Fitting a nanobody to the surface of GlpE

The surface in question is a patch of the bacterial thiosulfate sulfurtransferase GlpE where helices meet their neighbouring loops, exposing a mixture of hydrophobic and polar side chains. The binder is a nanobody of 125 residues, numbered sequentially rather than by an antibody scheme. All structures and binding effects here are computed, and none is measured.

The target sequence is: MNNFKRISTTDANELILRQTNLIDIRDQNSFNTRHIDNAINLNDENIESFIKEADKKIPTIVYCYHGHSSQNAAQYLSSMGFTEVYSVDGGFEDWKKSVI

The starting nanobody is: DVQLVESGGGLVQPGGSLRLSCAASGRTDSLGITGWFRQAPGKEREFVVAIGPGGYTYDAVSLEGRFTISRDNAKNTVYLQINSLRPEDTAVYYCASTRYKLHFASFSPENFDYWGQGTLVTVSS

Here is the predicted structure of the unmutated complex.
């Protein structure tokens, strides 16, 4: 089944302790100001290359500002063959409060 | 290699409702955002509403929530519910979709890769 799952920031903190694709879909200025450590800033210019090159078998964790548009991105990546995809509820705005 | 076909247009009285359908066929697994534009006579094509594959929706600010989008993934079909129809809503309604694009700063027609042929909605005056 190629459907994404929604997870809490607490669950996301546990997952990033493993090898993951950690994906930030926020704008470049917001990403450059601050982002979750080891995140890739994914945008319309690099998404095709990412999809062609990424390891689709490890967990993929997608976050945006507040956890809304990341659901669209997560489902899209799931339909592109990523086998374990998550969207982070609350997005960066909540996650930044509890980063490990 | 993606085809979009709109249906459901027609003549309707003011205050009425219509549901438009957009059936997608071909290589639909790579589609990102799907949405609706409209073009009234003598006007430019304008954005109405869109939905992403995860279900999050984007609405044009000026349309006051009268336009609701939904999706049936099993049928590869997107629906536009238009309520409280006004004569000003008379237009050709176009379904459009993107490839390899997940979010936009704007929903301009040039950012959409696939287009249907349009379905006419006429609201009597």
């Amino acid at each position: 089944m190629n459907n994404f799952k929604r997870i809490s920031t607490t669950d996301a903190n546990e997952l990033i302790l493993r090898q993951t694709n950690l994906i930030d879909i926020r704008d470049q200025n917001s990403f450059n100001t601050r982002h979750i450590d080891n995140a890739i800033n994914l945008n319309d210019e690099n998404i095709e290359s990412f999809i062609k090159e990424a390891d689709k078998k490890i967990p993929t964790i997608v976050y945006c500002y507040h956890g809304h548009s990341s659901q669209n991105a997560a489902q899209y990546l799931s339909s592109m063959g990523f086998t374990e995809v998550y969207s982070v509820d609350g997005g960066f705005e909540d996650w930044k409060k509890s980063v490990i | 290699d993606v085809q979009l076909v709109e249906s459901g247009g027609g003549l309707v009285q003011p205050g009425g409702s219509l549901r438009l359908s957009c059936a997608a066929s071909g290589r639909t697994d790579s589609l990102g955002i799907t949405g609706w534009f409209r073009q009234a006579p003598g006007k430019e094509r304008e954005f109405v509403v869109a939905i992403g594959p995860g279900g999050y929706t984007y609405d044009a600010v000026s349309l006051e929530g009268r336009f609701t989008i939904s999706r049936d993934n099993a049928k590869n079909t997107v629906y536009l519910q238009i309520n409280s129809l006004r004569p000003e809503d008379t237009a050709v309604y176009y379904c459009a979709s993107t490839r390899y694009k997940l979010h936009f700063a704007s929903f301009s027609p040039e950012n959409f890769d696939y287009w249907g042929q349009g379905t006419l909605v006429t609201v009597s005056s």

The model cannot place this nanobody on the target with confidence. Each round edits the parent sequence, meaning the best design so far, and is judged against it.

Round 1 makes S30P+L31G+K101E+F104E, and it seems from the prediction that this variant binds less strongly than the parent sequence. The edits alter the flexibility of CDR1 and put acids in place of a lysine and a phenylalanine in CDR3. Neither design docks reliably, so no contact explains the drop.

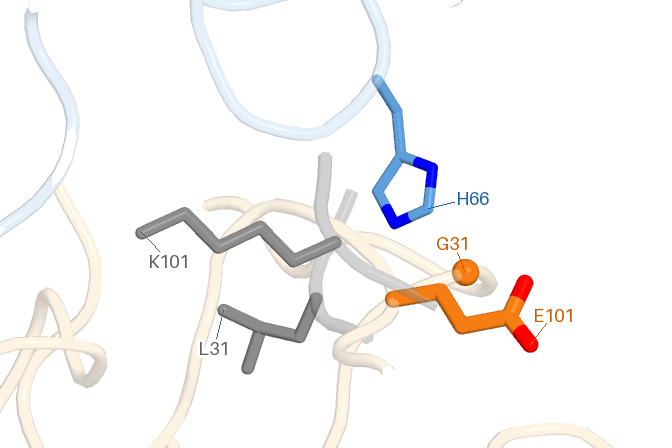
K101E and L31G with the target's His66, the old binder overlaid on the new pose; old side chains are gray, new ones orange and target residues blue. Throughout, dashed lines are the polar contacts of just the one model drawn; the text follows the consensus of the predictions, so the two can differ.

In round 2, the P53R+Y100H variant is predicted to bind less tightly than the parent sequence. It puts a long cationic side chain in CDR2 and a smaller polar ring in CDR3. The placement remains uncertain, and the starting sequence stays.

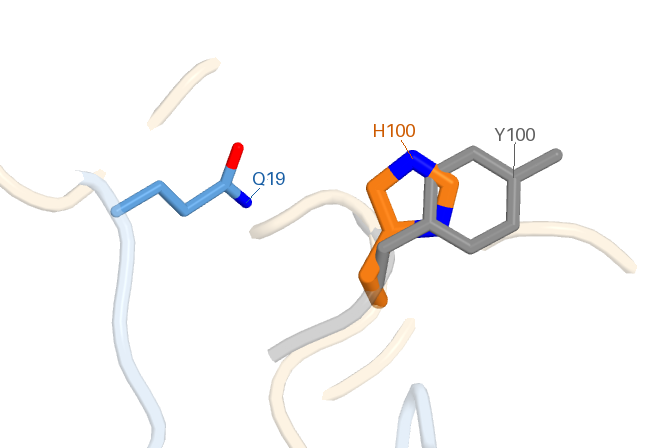
Y100H with the target's Gln19, the old binder overlaid on the new pose.

If P53L+Y100F is applied in round 3, predicted binding goes up sharply, and a defined interface appears. Leu53 in CDR2 lies against the target's Asn72, Gln75 and Tyr76, with its backbone hydrogen-bonded to Asn72. Phe100 in CDR3 meets Asn72, Ala73 and Tyr76. The two loops thus converge on one helix, and their nonpolar side chains probably suit the small alanine and broad tyrosine ring there. The credit cannot be divided, and both edits go forward.

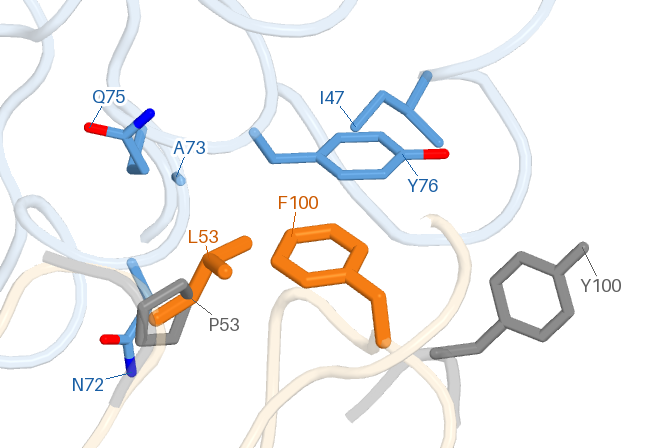
Y100F and P53L with the target's Ile47, Asn72, Ala73, Gln75 and Tyr76, the old binder overlaid on the new pose.

The likely effect of Y56H+H103T in round 4 is that modelled binding gets neither stronger nor weaker. In CDR2, Tyr56 touches and hydrogen-bonds to the target's His68, and histidine gives that up. In CDR3, His103 only grazes the target's Asp44, whereas threonine bonds to it through both backbone and side chain, while neighbouring Leu102 reaches the target's Ile25. Gains and losses may cancel, and the parent sequence is kept.

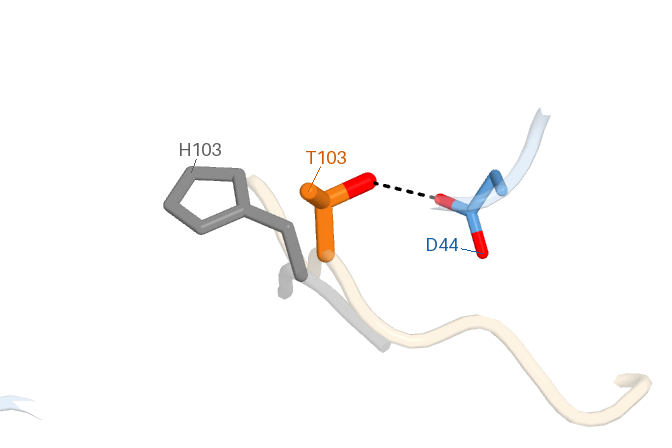
H103T with the target's Asp44.

Round 5 tries G52S+G54Q in CDR2, which appears in the model to bind far less strongly than the parent sequence. Gly52 brushes the target's Asn72 and the backbone of Gly54 hydrogen-bonds to it, but the variant has no dependable placement. A loop this close to the helix may lack room for the added side chains, or may need glycine's backbone freedom.

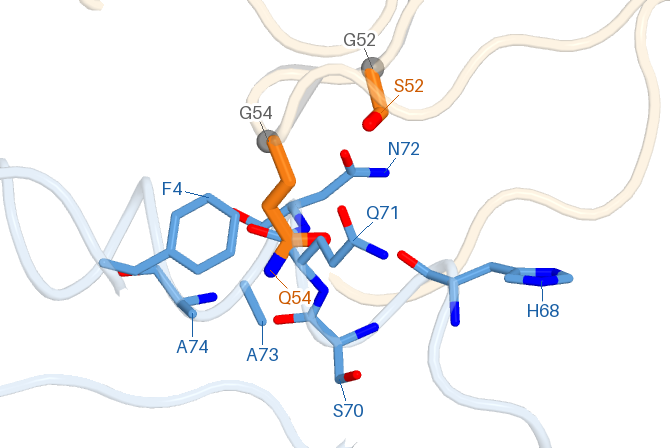
G54Q and G52S with target residues including Phe4, Gln71 and Asn72, the variant overlaid on the earlier pose.

The S30R+G54A variant of round 6 is predicted to bind more tightly than the parent sequence. Ser30 in CDR1 has no lasting contact, while arginine reaches the target's Met80. Ala54 keeps the backbone bond to Asn72 and now nestles against the target's Phe4, Gln71 and Asn72, suggesting that a methyl group fits this space. The binder's Phe100 also picks up Ile47, and its His103 bonds to the backbone of Ile25, although Leu53 loses its packing against Asn72. Both edits are carried forward.

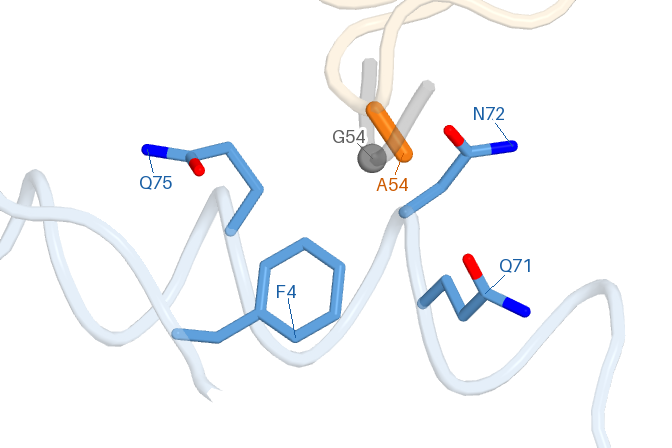
G54A with the target's Phe4, Gln71, Asn72 and Gln75.

If round 7's R30P+L53Q is applied, computed binding falls steeply. The parent sequence has Arg30 on the target's Met80 and Leu53 on Gln75 and Tyr76, and the variant no longer docks convincingly. Proline lacks arginine's reach and glutamine is much more polar than leucine, so either could be responsible.

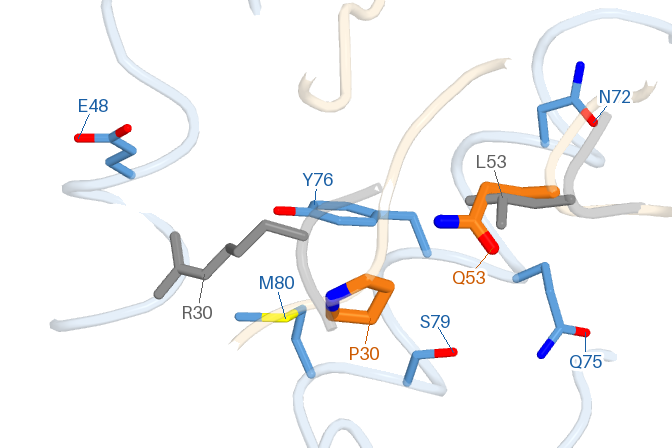
L53Q and R30P with target residues including Gln75, Tyr76 and Met80.

The expected effect of D29P+L102M in round 8 is much weaker binding. In CDR1, proline skims the target's Tyr76, Ser79 and Met80 just as aspartate does. In CDR3, Leu102 sits among the target's Ile25, Leu42, Asn43, Asp44 and Ile47, a partly hydrophobic site well suited to leucine. Methionine keeps the backbone bond to Asp44 but no longer rests against that residue. The binder's Lys101 also leaves Asp44, and Phe100 leaves Asn72. CDR3 may be seated less snugly, though these shifts are modest for so large a drop.

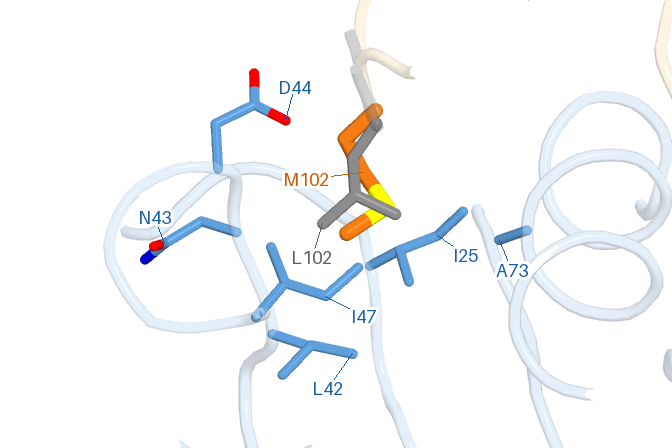
L102M with the target's Ile25, Leu42, Asn43, Asp44, Ile47 and Ala73.

In round 9, L53I+F100Y seems, by prediction, to bind far less strongly than the parent sequence. The edits look conservative, yet the pose becomes uncertain. Isoleucine branches next to the backbone that bonds to the target's Asn72, and tyrosine adds a hydroxyl to the ring lodged among Ile47, Asn72, Ala73 and Tyr76. Either might disturb a close fit.

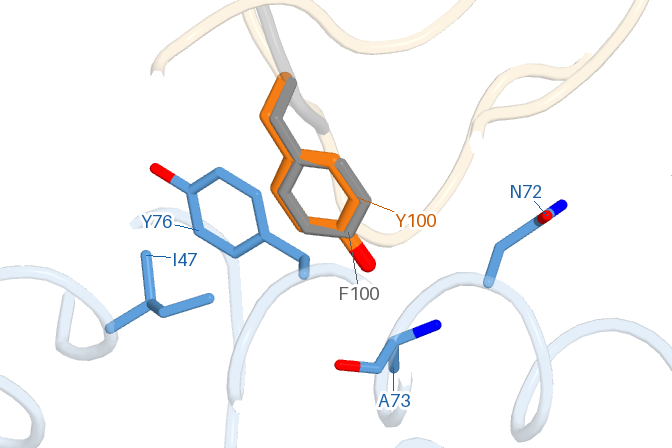
F100Y with the target's Ile47, Asn72, Ala73 and Tyr76.

Round 10's G52A+L102N variant is modelled as binding far less tightly than the parent sequence, and it cannot be placed reliably. Asparagine is close to leucine in size, but would bring a polar amide to the target's Ile25, Leu42 and Ile47. Alanine may also crowd the spot where Gly52 passes the target's Asn72.

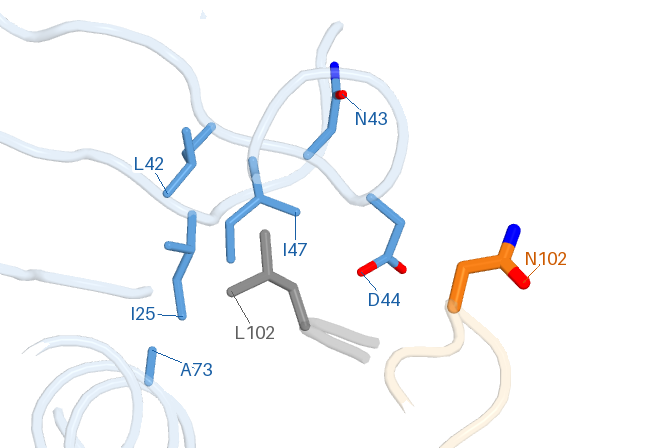
L102N with target residues including Ile25, Leu42 and Ile47, the variant overlaid on the earlier pose.

If A54H+F100L is made in round 11, predicted binding drops a long way. No trustworthy pose remains. Histidine is probably too bulky for the space Ala54 occupies by the target's Phe4 and Gln71, echoing glutamine in round 5. Leucine keeps position 100 nonpolar but gives up the flat ring beside the target's Tyr76.

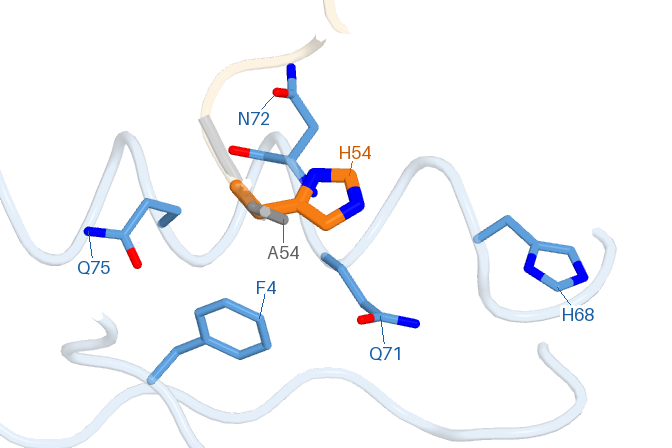
A54H with the target's Phe4, His68, Gln71, Asn72 and Gln75.

The likely effect of R30L+A54L+F100Y+H103F in round 12 is far weaker computed binding. Docking is unresolved, and several causes are plausible. Position 54 is enlarged, position 100 regains its hydroxyl, and position 30 is shortened beside the target's Met80. Phenylalanine also cannot make the side-chain hydrogen bond that His103 forms with the backbone of the target's Ile25.

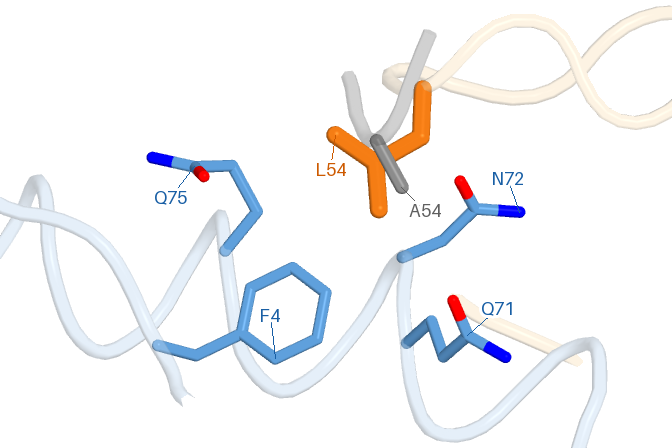
A54L with the target's Phe4, Gln71, Asn72 and Gln75.

Round 13 pairs R30M+L102N, and the prediction suggests far weaker binding than the parent sequence has. Once more there is no settled pose. Methionine could in principle still reach the target's Met80, and Asn102 also features in round 10, so I suspect the loss of leucine from its hydrophobic site. Neither round tests that edit alone.

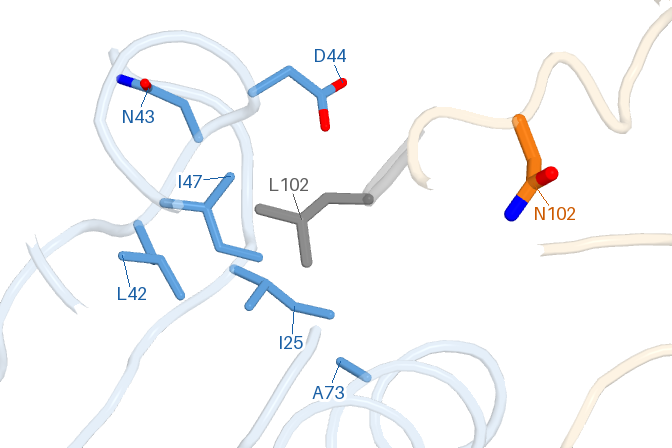
L102N with target residues including Ile25, Leu42, Asp44 and Ile47, the variant overlaid on the earlier pose.

In round 14, the D29Q+Y56S+K101R+A105P variant is predicted to bind more tightly than the parent sequence. Where Asp29 only skims the target, the longer, neutral glutamine hydrogen-bonds to the backbone of Ser79 and leans on Met80. Arg101 lies against the target's Asp44 as lysine does, keeping a positive charge beside an acid. Position 56 in CDR2 and position 105 in CDR3 make no persistent contact before or after. In this design Arg30 also forms a salt bridge with the target's Glu48. Gln29 is the most visible change, but it is not isolated, and all four edits go forward.

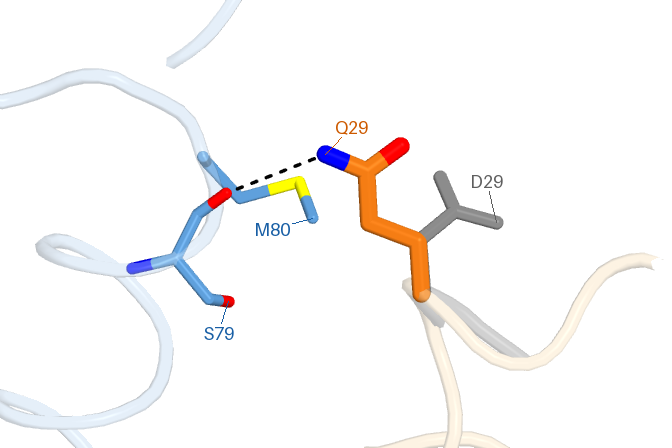
D29Q with the target's Ser79 and Met80.

If R30I+L53M+Y58W+L102F is applied in round 15, modelled binding goes down markedly. Ile30 loses the salt bridge to the target's Glu48 and only grazes Tyr76 and Met80. Met53 still covers Gln75 and Tyr76, but without the backbone bond to Asn72, and Trp58 in CDR2 loses tyrosine's faint touch on Asn72. The binder's Gln29 stays on Ser79 with a rearranged hydrogen bond. Phe102 keeps leucine's contacts and adds the target's Asp44 and Ala73, yet that wider footprint does not rescue the variant, perhaps because the lost polar anchors matter more.

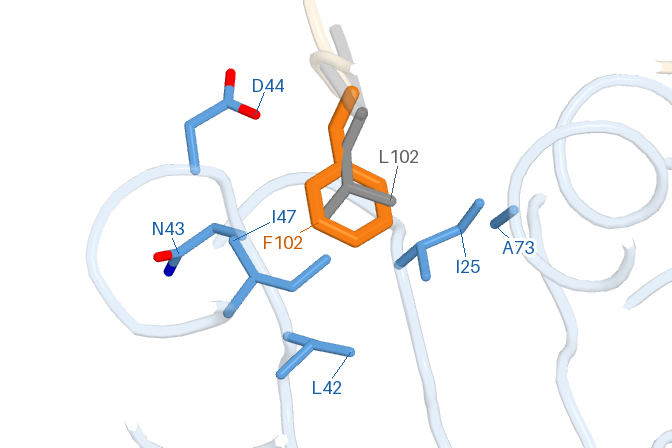
L102F with the target's Ile25, Leu42, Asn43, Asp44, Ile47 and Ala73.

The expected effect of L53H+F100L in round 16 is that binding gets much weaker. Both of the binder's side chains flanking the target's Tyr76 change, one to a polar ring and the other to a smaller aliphatic group, and the model loses confidence in the pose. Simply having a ring at one position and a leucine at the other appears insufficient.

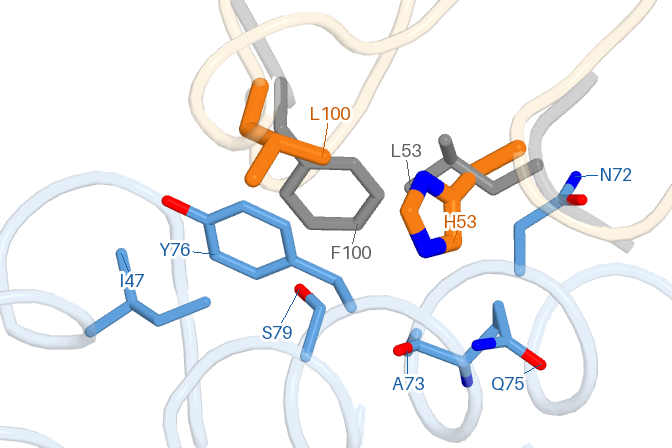
F100L and L53H with target residues including Asn72, Gln75 and Tyr76, the variant overlaid on the earlier pose.

Round 17's R30Y+F100L variant seems in the model to bind far less strongly than the parent sequence. Its placement is uncertain too. Tyrosine cannot supply arginine's charge to the target's Glu48, and leucine may underfill the space between Ile47 and Tyr76. Leu100 has now fared badly alongside three different edits, which casts suspicion on it without proving the case.

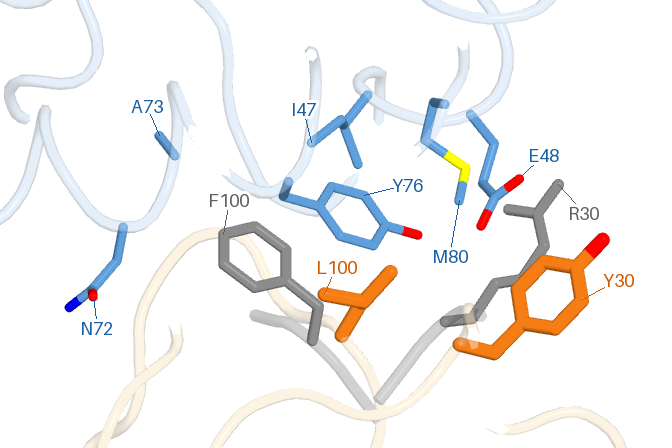
F100L and R30Y with target residues including Ile47, Glu48, Tyr76 and Met80, the variant overlaid on the earlier pose.

In round 18, the A54P+F100Y variant is predicted to bind far less tightly than the parent sequence. Proline has no backbone NH, and it loses the hydrogen bond to the target's Asn72 along with the contacts to Phe4 and Gln71. Tyr100 does find hydrogen bonds, to Asn72 and the backbone of Ala73, but gives up snug contact with Ala73. The binder's Gln29 also loses its bond to Ser79, and Leu53 leaves Gln75. The hydroxyl can evidently find partners, but its bonds do not appear to repay the losses elsewhere.

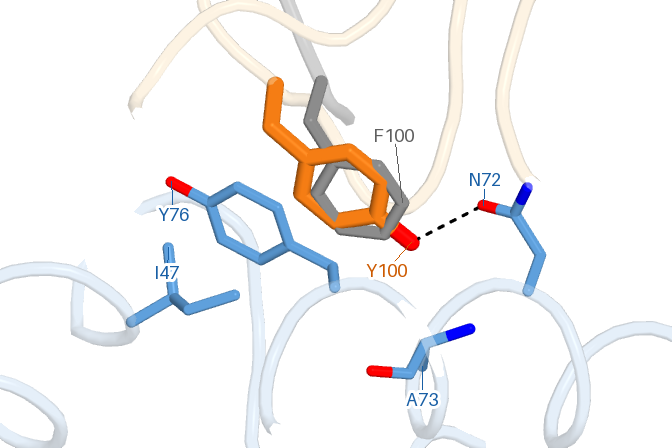
F100Y with the target's Ile47, Asn72, Ala73 and Tyr76.

The best design overall is that of round 14, carrying D29Q+S30R+P53L+G54A+Y56S+Y100F+K101R+A105P. It has a confidently modelled interface and is predicted to bind far better than the start.

Its sequence is: DVQLVESGGGLVQPGGSLRLSCAASGRTQRLGITGWFRQAPGKEREFVVAIGLAGSTYDAVSLEGRFTISRDNAKNTVYLQINSLRPEDTAVYYCASTRFRLHFPSFSPENFDYWGQGTLVTVSS

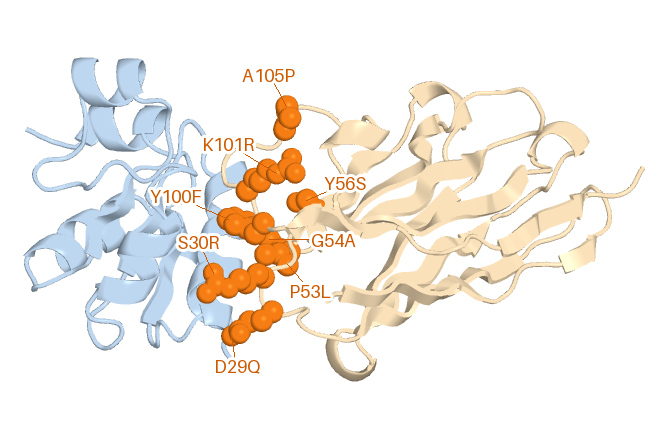
The whole final complex, with the target pale blue, the binder pale orange and side chains that differ from the start as orange spheres.

What the predictions favor is a closely fitted nonpolar centre held by polar contacts. On the target's helix around Asn72 and Tyr76, they favor leucine at binder position 53 and phenylalanine at 100. Beside these they favor glycine at 52 and a small alanine at 54, leaving the backbone of 53 and 54 free to bond to Asn72. Leucine at 102 suits the target's Ile25, Leu42 and Ile47 while its backbone bonds to Asp44. Around the rim, the preferred binder residues are Gln29 for Ser79 and Met80, Arg30 for Glu48 and Met80, a basic residue at 101 beside Asp44, and a hydrogen-bonding side chain at 103.

The predictions argue against any side chain at 52, bulk or proline at 54, polar residues at 53 or 102, and losing the charge at 30. Even near matches, such as Ile53, Tyr100, Leu100 and Met102, appear only in designs that rank poorly. Since every edit comes with at least one other, these preferences remain inferences from combinations.